How does a protein grip a small sheet of strands where greasy, aromatic side chains lie among positively charged arginines? The rings favor being covered, while the charges need water or a polar partner. That is the problem posed by this site on a cold-shock protein from Ideonella sakaiensis, and the binder facing it is a nanobody. Every structure and binding outcome here is computed, not measured.

The target sequence is: MTMPSDRLVANELQQGTVARLNPGAGFGYVRDAEGRHSYIFVIGRALKHSQARTLTVGKAVRFRVSGQGRVDELVVA

The starting nanobody is: QVQLVESGGGLVQAGGSLRLSCAASGFTFSLAIFYWYRQAPGKEREWVAAILIGDGITRYADSVKGRFTISRDNAKNTVYLQMNSLKPEDTAVYYCNVDPPLESGAVESYWGQGTQVTVSA

Co-folded model of the target and the binder:
Amino acid sequence: MTMPSDRLVANELQQGTVARLNPGAGFGYVRDAEGRHSYIFVIGRALKHSQARTLTVGKAVRFRVSGQGRVDELVVA
Amino acid sequence: QVQLVESGGGLVQAGGSLRLSCAASGFTFSLAIFYWYRQAPGKEREWVAAILIGDGITRYADSVKGRFTISRDNAKNTVYLQMNSLKPEDTAVYYCNVDPPLESGAVESYWGQGTQVTVSA
């Protein structure tokens, strides 16, 4: 199985903001800096629960999207 | 136009079961996150269950774990809440809530009108 395009597997984190967050479920969306796309993230998968304590809607973050269009890393800026 | 239509509420005795439905339209169903919330009289609305439609990943509030199951039917664009072993404290108006992805990248939250669930002793 071939990998997705190189831009989808790049190691660089891109800038974004938390657009939606349900803290009980641990689900949310991050919107990219250009405002063109929103991606689902899952607390406990994209970032540790201890880092998630300060997440709120509008929070500046850095993130990476996997080849399947899901956030696979999220870091609070 | 996003529409959510809840159904399936009613009166049931403690220990009984009900299945709630939330029929959805106006957005790409497979890309959405759905939630069930509930609000009892005099209390704040509380989150009950959630599902990532595309992945099928589910989450539950502690008060309903093991008794409630959220699920989806992609062919009918419908989300369900199966409620088993119902207790009087489950009495509430139940709301379907969706965070659909939009073409502009914006995410807007939409709510259904609610469906009453009443559990008698």

Residues are numbered sequentially along each chain, not by an antibody scheme, and CDR1 to CDR3 are the nanobody's binding loops. All mutations are in the binder. Each mutant is built from and compared with the reference, the best design so far.

What happens to binding when the nanobody carries p.Leu52Ser? It is predicted to deteriorate sharply. Leu52, in CDR2, rests against the target's Phe27 and Ile40, and with serine there the complex has no reliable predicted arrangement. A small polar side chain probably cannot cover that greasy patch.

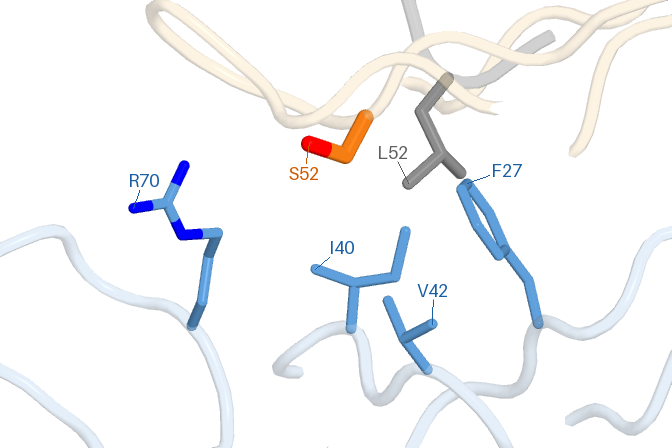
The p.Leu52Ser site, with the old side chain gray, the new one orange, and target Phe27, Ile40, Val42 and Arg70 blue. Here and below, any dashes link polar atoms that lie close in one sampled model; only those that persist from model to model count as bonds in the text.

Does p.Ser109Leu loosen the hold on the target? Yes, the predicted hold is reduced. Ser109 in CDR3 grazes target Arg20, whereas leucine finds no lasting partner. The binder's Val107 also stops packing against that arginine, so the cost may be indirect.

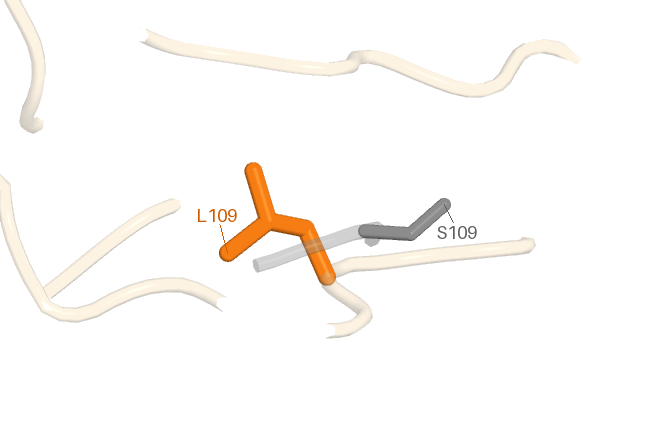
The p.Ser109Leu site, with the old binder laid onto the new pose and no target residue close enough to draw.

Should the p.Asp99Asn mutant bind worse than the reference? No, it is predicted to bind better, and it becomes the new reference. At this CDR3 position, both residues lie against target Arg20 and make a backbone hydrogen bond with target Tyr29. These unchanged contacts do not explain the gain.

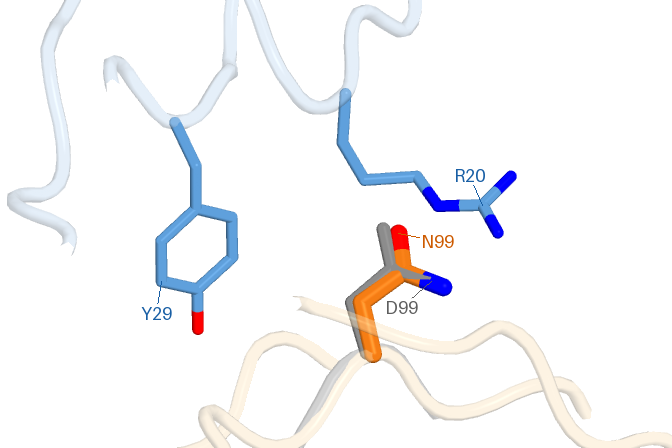
The p.Asp99Asn mutation beside target Arg20 and Tyr29.

How does binding respond to p.Tyr35Phe? It probably falls a long way. The CDR1 ring still meets target Asn22 and now reaches Ala25 too. Target Arg20 gains a hydrogen bond from the binder's Asn99 but loses its backbone bond with Val107. Only a hydroxyl has gone, so that group seems to matter, though no direct contact shows why.

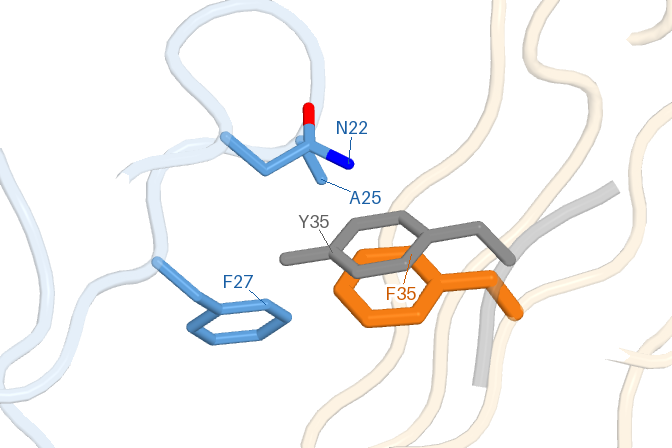
The p.Tyr35Phe mutation with target Asn22, Ala25 and Phe27.

Does p.Tyr35Arg weaken the grip? Yes, the modelled grip is far weaker. The ring that lay against target Asn22 gives way to a flexible, charged chain, and no convincing binding pose emerges. Together with the phenylalanine result, this suggests a preference for tyrosine itself.

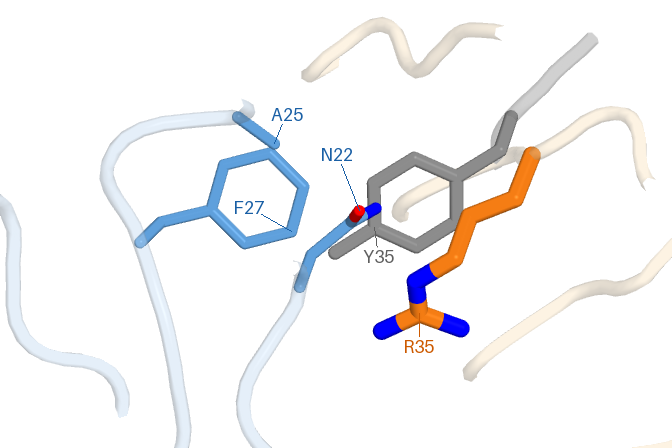
The p.Tyr35Arg mutation with target Asn22, Ala25 and Phe27.

Would p.Gly105Thr with p.Ser109Leu bind worse than the reference? Yes, worse binding is predicted. Gly105 in CDR3 makes a backbone hydrogen bond with target Ser38, but neither new residue keeps a stable contact. The binder also loses Pro101's packing against target Tyr29 and Val107's backbone bond to target Arg20. Glycine's flexibility may help this loop, but the leucine has already hurt on its own.

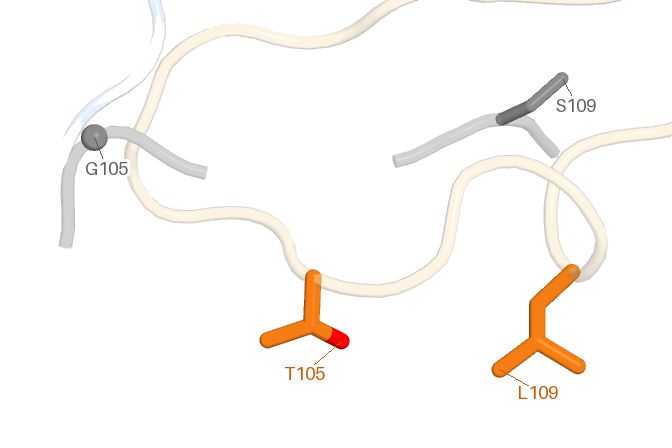
The p.Gly105Thr and p.Ser109Leu sites, with the old binder laid onto the new pose and no target residue in range.

What does p.Arg59Gly do to binding? Predicted binding drops steeply. Arg59 in CDR2 sits near the like charge of target Arg45, but it also covers the target's Ala25 and Phe27. With glycine, the binder cannot be placed with confidence. The long side chain's packing apparently outweighs any repulsion.

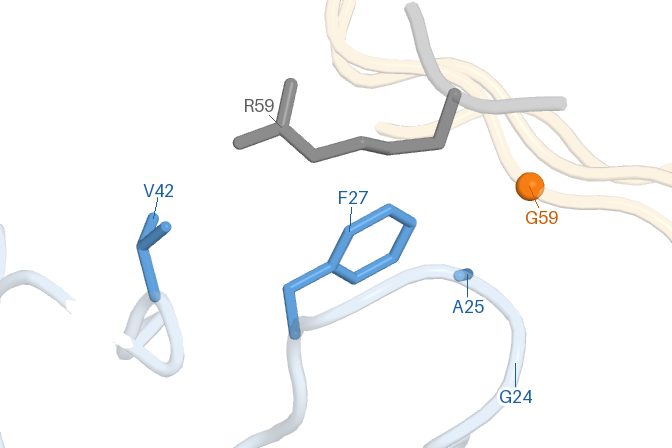
The p.Arg59Gly mutation near target Gly24, Ala25, Phe27 and Val42.

Do p.Ile33Thr and p.Ile51Val reduce the hold? Yes, the computed hold is weaker. Thr33 in CDR1 keeps isoleucine's contacts with target Phe27, Tyr29 and Ile40, and adds a backbone hydrogen bond to Tyr29. Position 51 in CDR2 only brushes Phe27 either way. A smaller, more polar residue may suit this hydrophobic cluster less well, but the two mutations are not separated.

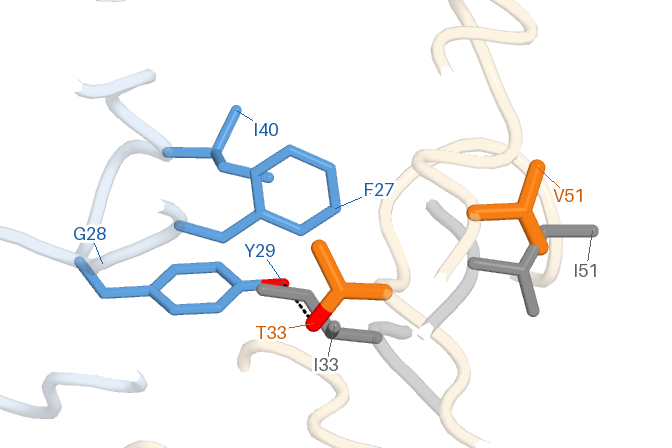
The p.Ile33Thr and p.Ile51Val mutations with target Phe27, Gly28, Tyr29 and Ile40.

Should p.Leu31Val with p.Ala50Ser fall behind the reference? Yes, it is expected to bind far worse. Leu31 in CDR1 makes a backbone hydrogen bond to target Tyr29, and Ala50 in CDR2 sits against target Phe27. The mutant yields no trustworthy pose. Either valine's branching near the backbone or serine's polarity beside the ring could be responsible.

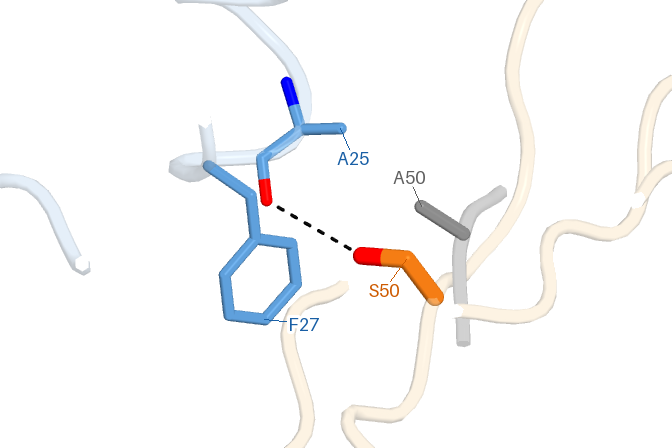
The p.Ala50Ser mutation beside target Ala25 and Phe27.

What happens with p.Ala50Tyr and p.Ile51Tyr together? Binding probably deteriorates badly. In the reference, Ala50 fits against target Phe27 and Ile51 hardly reaches it. With both enlarged, the prediction settles on no clear complex, perhaps because the rings crowd the interface or disturb CDR2.

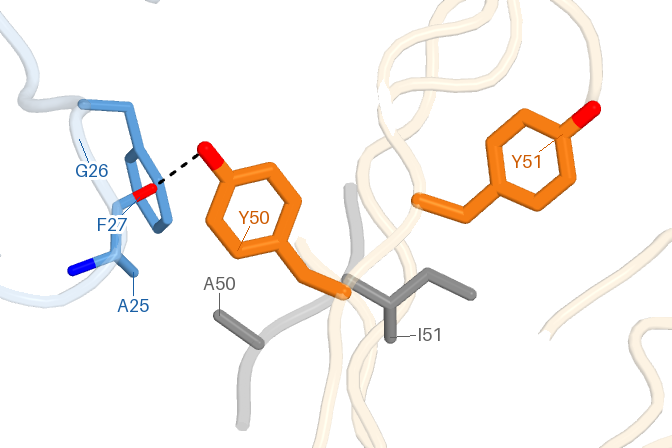
The p.Ala50Tyr and p.Ile51Tyr mutations near target Ala25, Gly26 and Phe27.

Does combining p.Leu52Ile with p.Asn99Glu loosen the hold? No, the predicted hold becomes firmer, and both mutations carry forward. Ile52 preserves the hydrophobic contact with target Phe27 and Ile40. Glu99 keeps asparagine's contacts and adds a salt bridge to target Arg20, while the binder's Gly105 gains a backbone bond to target Arg31. Glutamate's extra reach may allow a pairing that the original aspartate lacked, although neither mutation is tested alone.

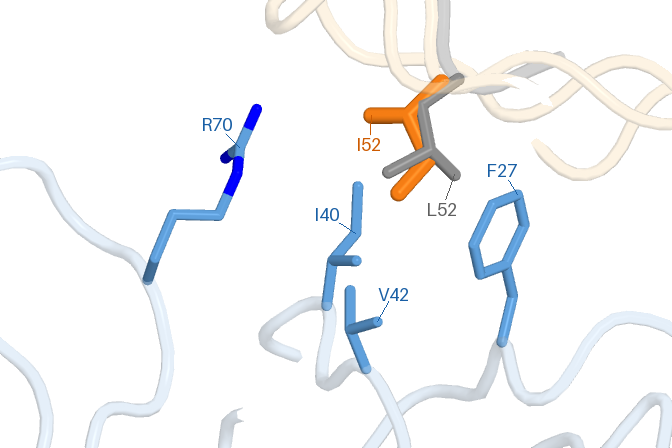
The p.Leu52Ile mutation among target Phe27, Ile40, Val42 and Arg70.

Is p.Ile51Val with p.Ser109Asp likely to bind worse? No, predicted binding is about the same, so the reference stays. Position 51 still skims target Phe27, while Asp109 turns a faint contact with target Arg20 into a salt bridge. That arginine already pairs with the binder's Glu99, so another acid may have little to add.

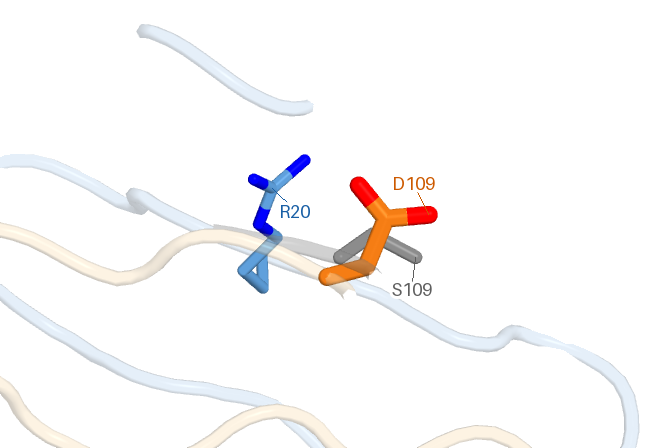
The p.Ser109Asp mutation beside target Arg20.

How does binding change with p.Asp55Glu and p.Gly105Ser? It is predicted to deteriorate. Either acid at position 55 in CDR2 forms a salt bridge with target Arg70. Ser105, however, lacks glycine's backbone bonds to target Arg31 and Ser38, and the binder's Pro101 and Val107 come off target Tyr29. New contacts elsewhere in CDR3 apparently fail to compensate. This again hints at a need for glycine, without isolating it.

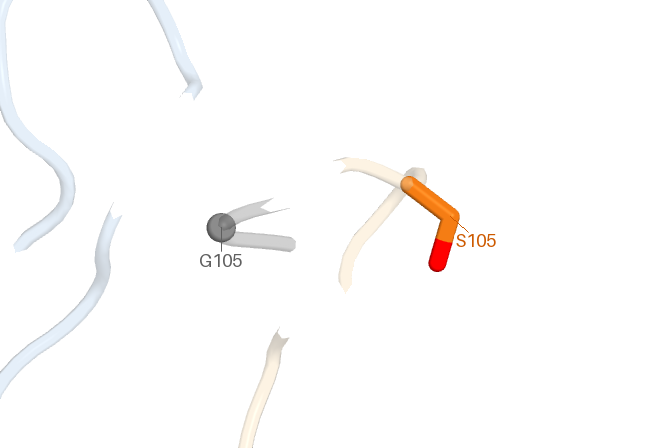
The p.Gly105Ser site, with the old binder laid onto the new pose and no target residue near enough to show.

Do p.Leu31Asn and p.Pro100Ala weaken the grip? No, the modelled grip tightens, and this mutant becomes the reference. Leu31 by now only grazes target Tyr29 and Ile40, whereas Asn31 makes a backbone hydrogen bond to Tyr29. Position 100 in CDR3 has little contact with Tyr29 before or after. The binder's Arg59 is also no longer close to target Arg45, though Gly105 loses its bond to target Arg31. A subtle backbone adjustment from either mutation could explain the gain.

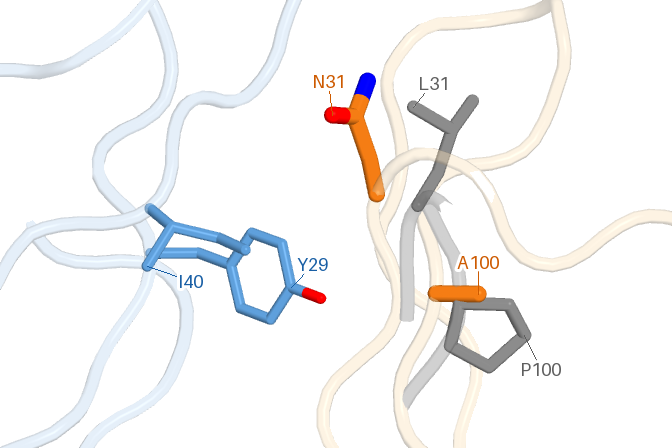
The p.Leu31Asn and p.Pro100Ala mutations with target Tyr29 and Ile40.

Should p.Thr58Trp with p.Arg59Asp bind worse than the reference? Yes, far worse in the prediction. Thr58 in CDR2 scarcely meets target Phe27, while Arg59 lies across that ring and target Ala25. The mutant has no dependable pose. An acid might seem suited to an arginine-rich target, but aspartate is probably too short and polar to replace that packing, and the bulky tryptophan may hurt too.

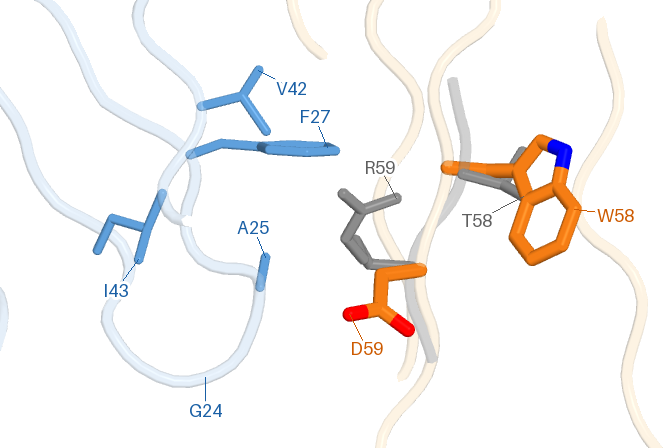
The p.Thr58Trp and p.Arg59Asp mutant laid onto the earlier pose, near target Ala25, Phe27, Val42 and Ile43.

What do p.Ala106Ile and p.Val107Ile do to binding? It is predicted to stay level, and neither is kept. In CDR3, position 106 remains at the fringe of target Arg31. Ile107 retains valine's backbone bond to target Arg20 and its packing against Arg20 and Tyr29, and also reaches target Ser38. The extra bulk seems tolerated without being useful.

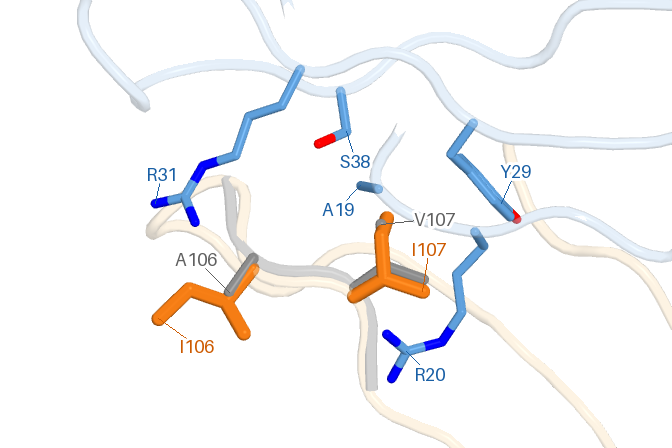
The p.Ala106Ile and p.Val107Ile mutations with target Arg20, Tyr29, Arg31 and Ser38.

Does p.Tyr35Gly with p.Ala50Tyr reduce the hold? Yes, the predicted hold is greatly reduced. Gly35 gives up tyrosine's contact with target Asn22, while Tyr50 touches target Ala25 as well as Phe27. The binder's framework residue Trp47 loses target Asn22 and Gly24, and Ile52 loses target Phe27. A ring added at one position apparently cannot replace a ring removed at the other.

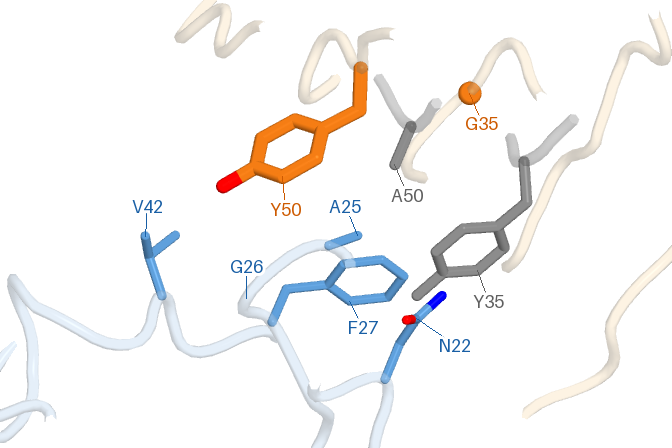
The p.Tyr35Gly and p.Ala50Tyr mutations near target Asn22, Ala25, Phe27 and Val42.

Would p.Ile33Tyr with p.Glu108Gln trail the reference? Yes, computed binding is far worse. Tyr33 still meets target Phe27, Tyr29 and Ile40, but trades the backbone bond to Tyr29 for hydrogen bonds to the backbone of target Gly28 and Phe41. Position 108 in CDR3 only skirts target Arg20 either way. The binder's Trp47 loses target Asn22, so the larger ring may shift the fit, though the contacts do not clearly explain so large a loss.

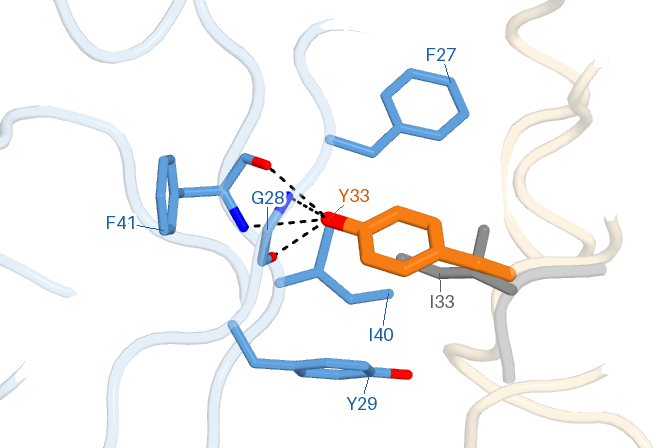
The p.Ile33Tyr mutation among target Phe27, Gly28, Tyr29, Ile40 and Phe41.

What happens when the binder carries p.Arg59Leu and p.Ser109Asn? Binding is expected to deteriorate severely. Leu59 loses arginine's packing against target Phe27 and only brushes target Ala25 and Gly26. Asn109, like serine, hardly engages target Arg20. The pair is not separated, but the pattern at position 59 suggests that reach matters more than greasiness alone.

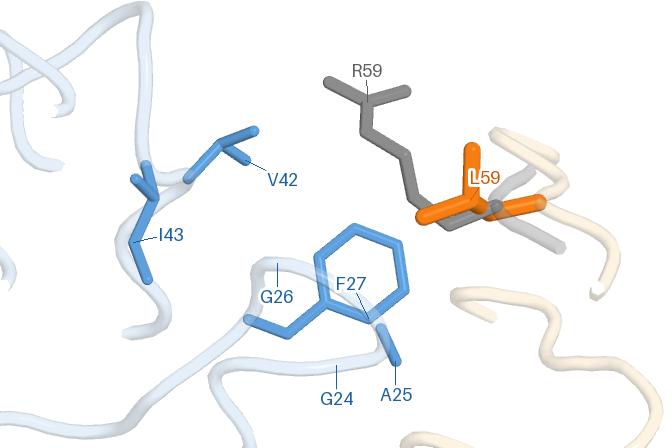
The p.Arg59Leu mutation near target Ala25, Gly26, Phe27 and Val42.

The best design overall carries p.Leu31Asn, p.Leu52Ile, p.Asp99Glu (by way of asparagine) and p.Pro100Ala. It is predicted to bind far better than the starting nanobody, and its interface is modelled with confidence.

Its sequence is: QVQLVESGGGLVQAGGSLRLSCAASGFTFSNAIFYWYRQAPGKEREWVAAIIIGDGITRYADSVKGRFTISRDNAKNTVYLQMNSLKPEDTAVYYCNVEAPLESGAVESYWGQGTQVTVSA

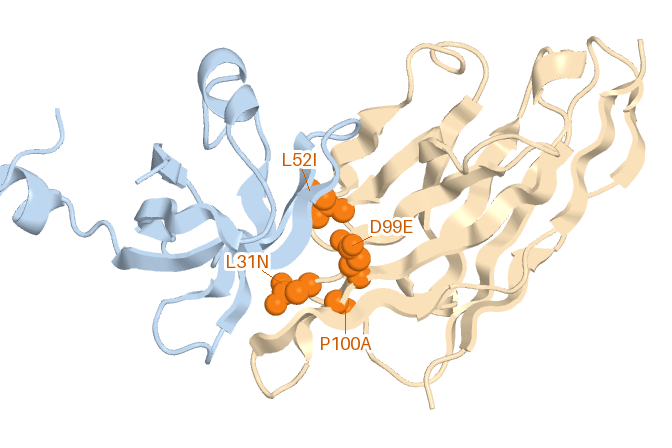
The whole final complex, with the target pale blue, the binder pale orange, and side chains that differ from the start as orange spheres.

For this target, the predictions favor a close-fitting hydrophobic cover over its Phe27, Tyr29 and Ile40. The binder supplies that with medium aliphatic side chains at 33, 52 and 57, a small alanine at 50 and the long arm of Arg59. Beside them, the binder's Tyr35 and Trp47 lie against target Asn22, and framework Tyr37 hydrogen bonds to it.

Around that core, the favored design pairs glutamate at 99 with target Arg20 and aspartate at 55 with target Arg70. Backbone hydrogen bonds link the binder's Asn31 to target Tyr29, Gly105 to target Ser38, and Val107 to target Arg20.

The predictions argue against serine at 52, leucine at 109, and replacing Tyr35 or Arg59. With less certainty, because those mutations come in pairs, they also disfavor large rings or polar residues at 33 and 50, and giving up glycine at 105. An added salt bridge or hydrogen bond does not by itself promise better predicted binding, and every improvement here keeps the hydrophobic cover in place.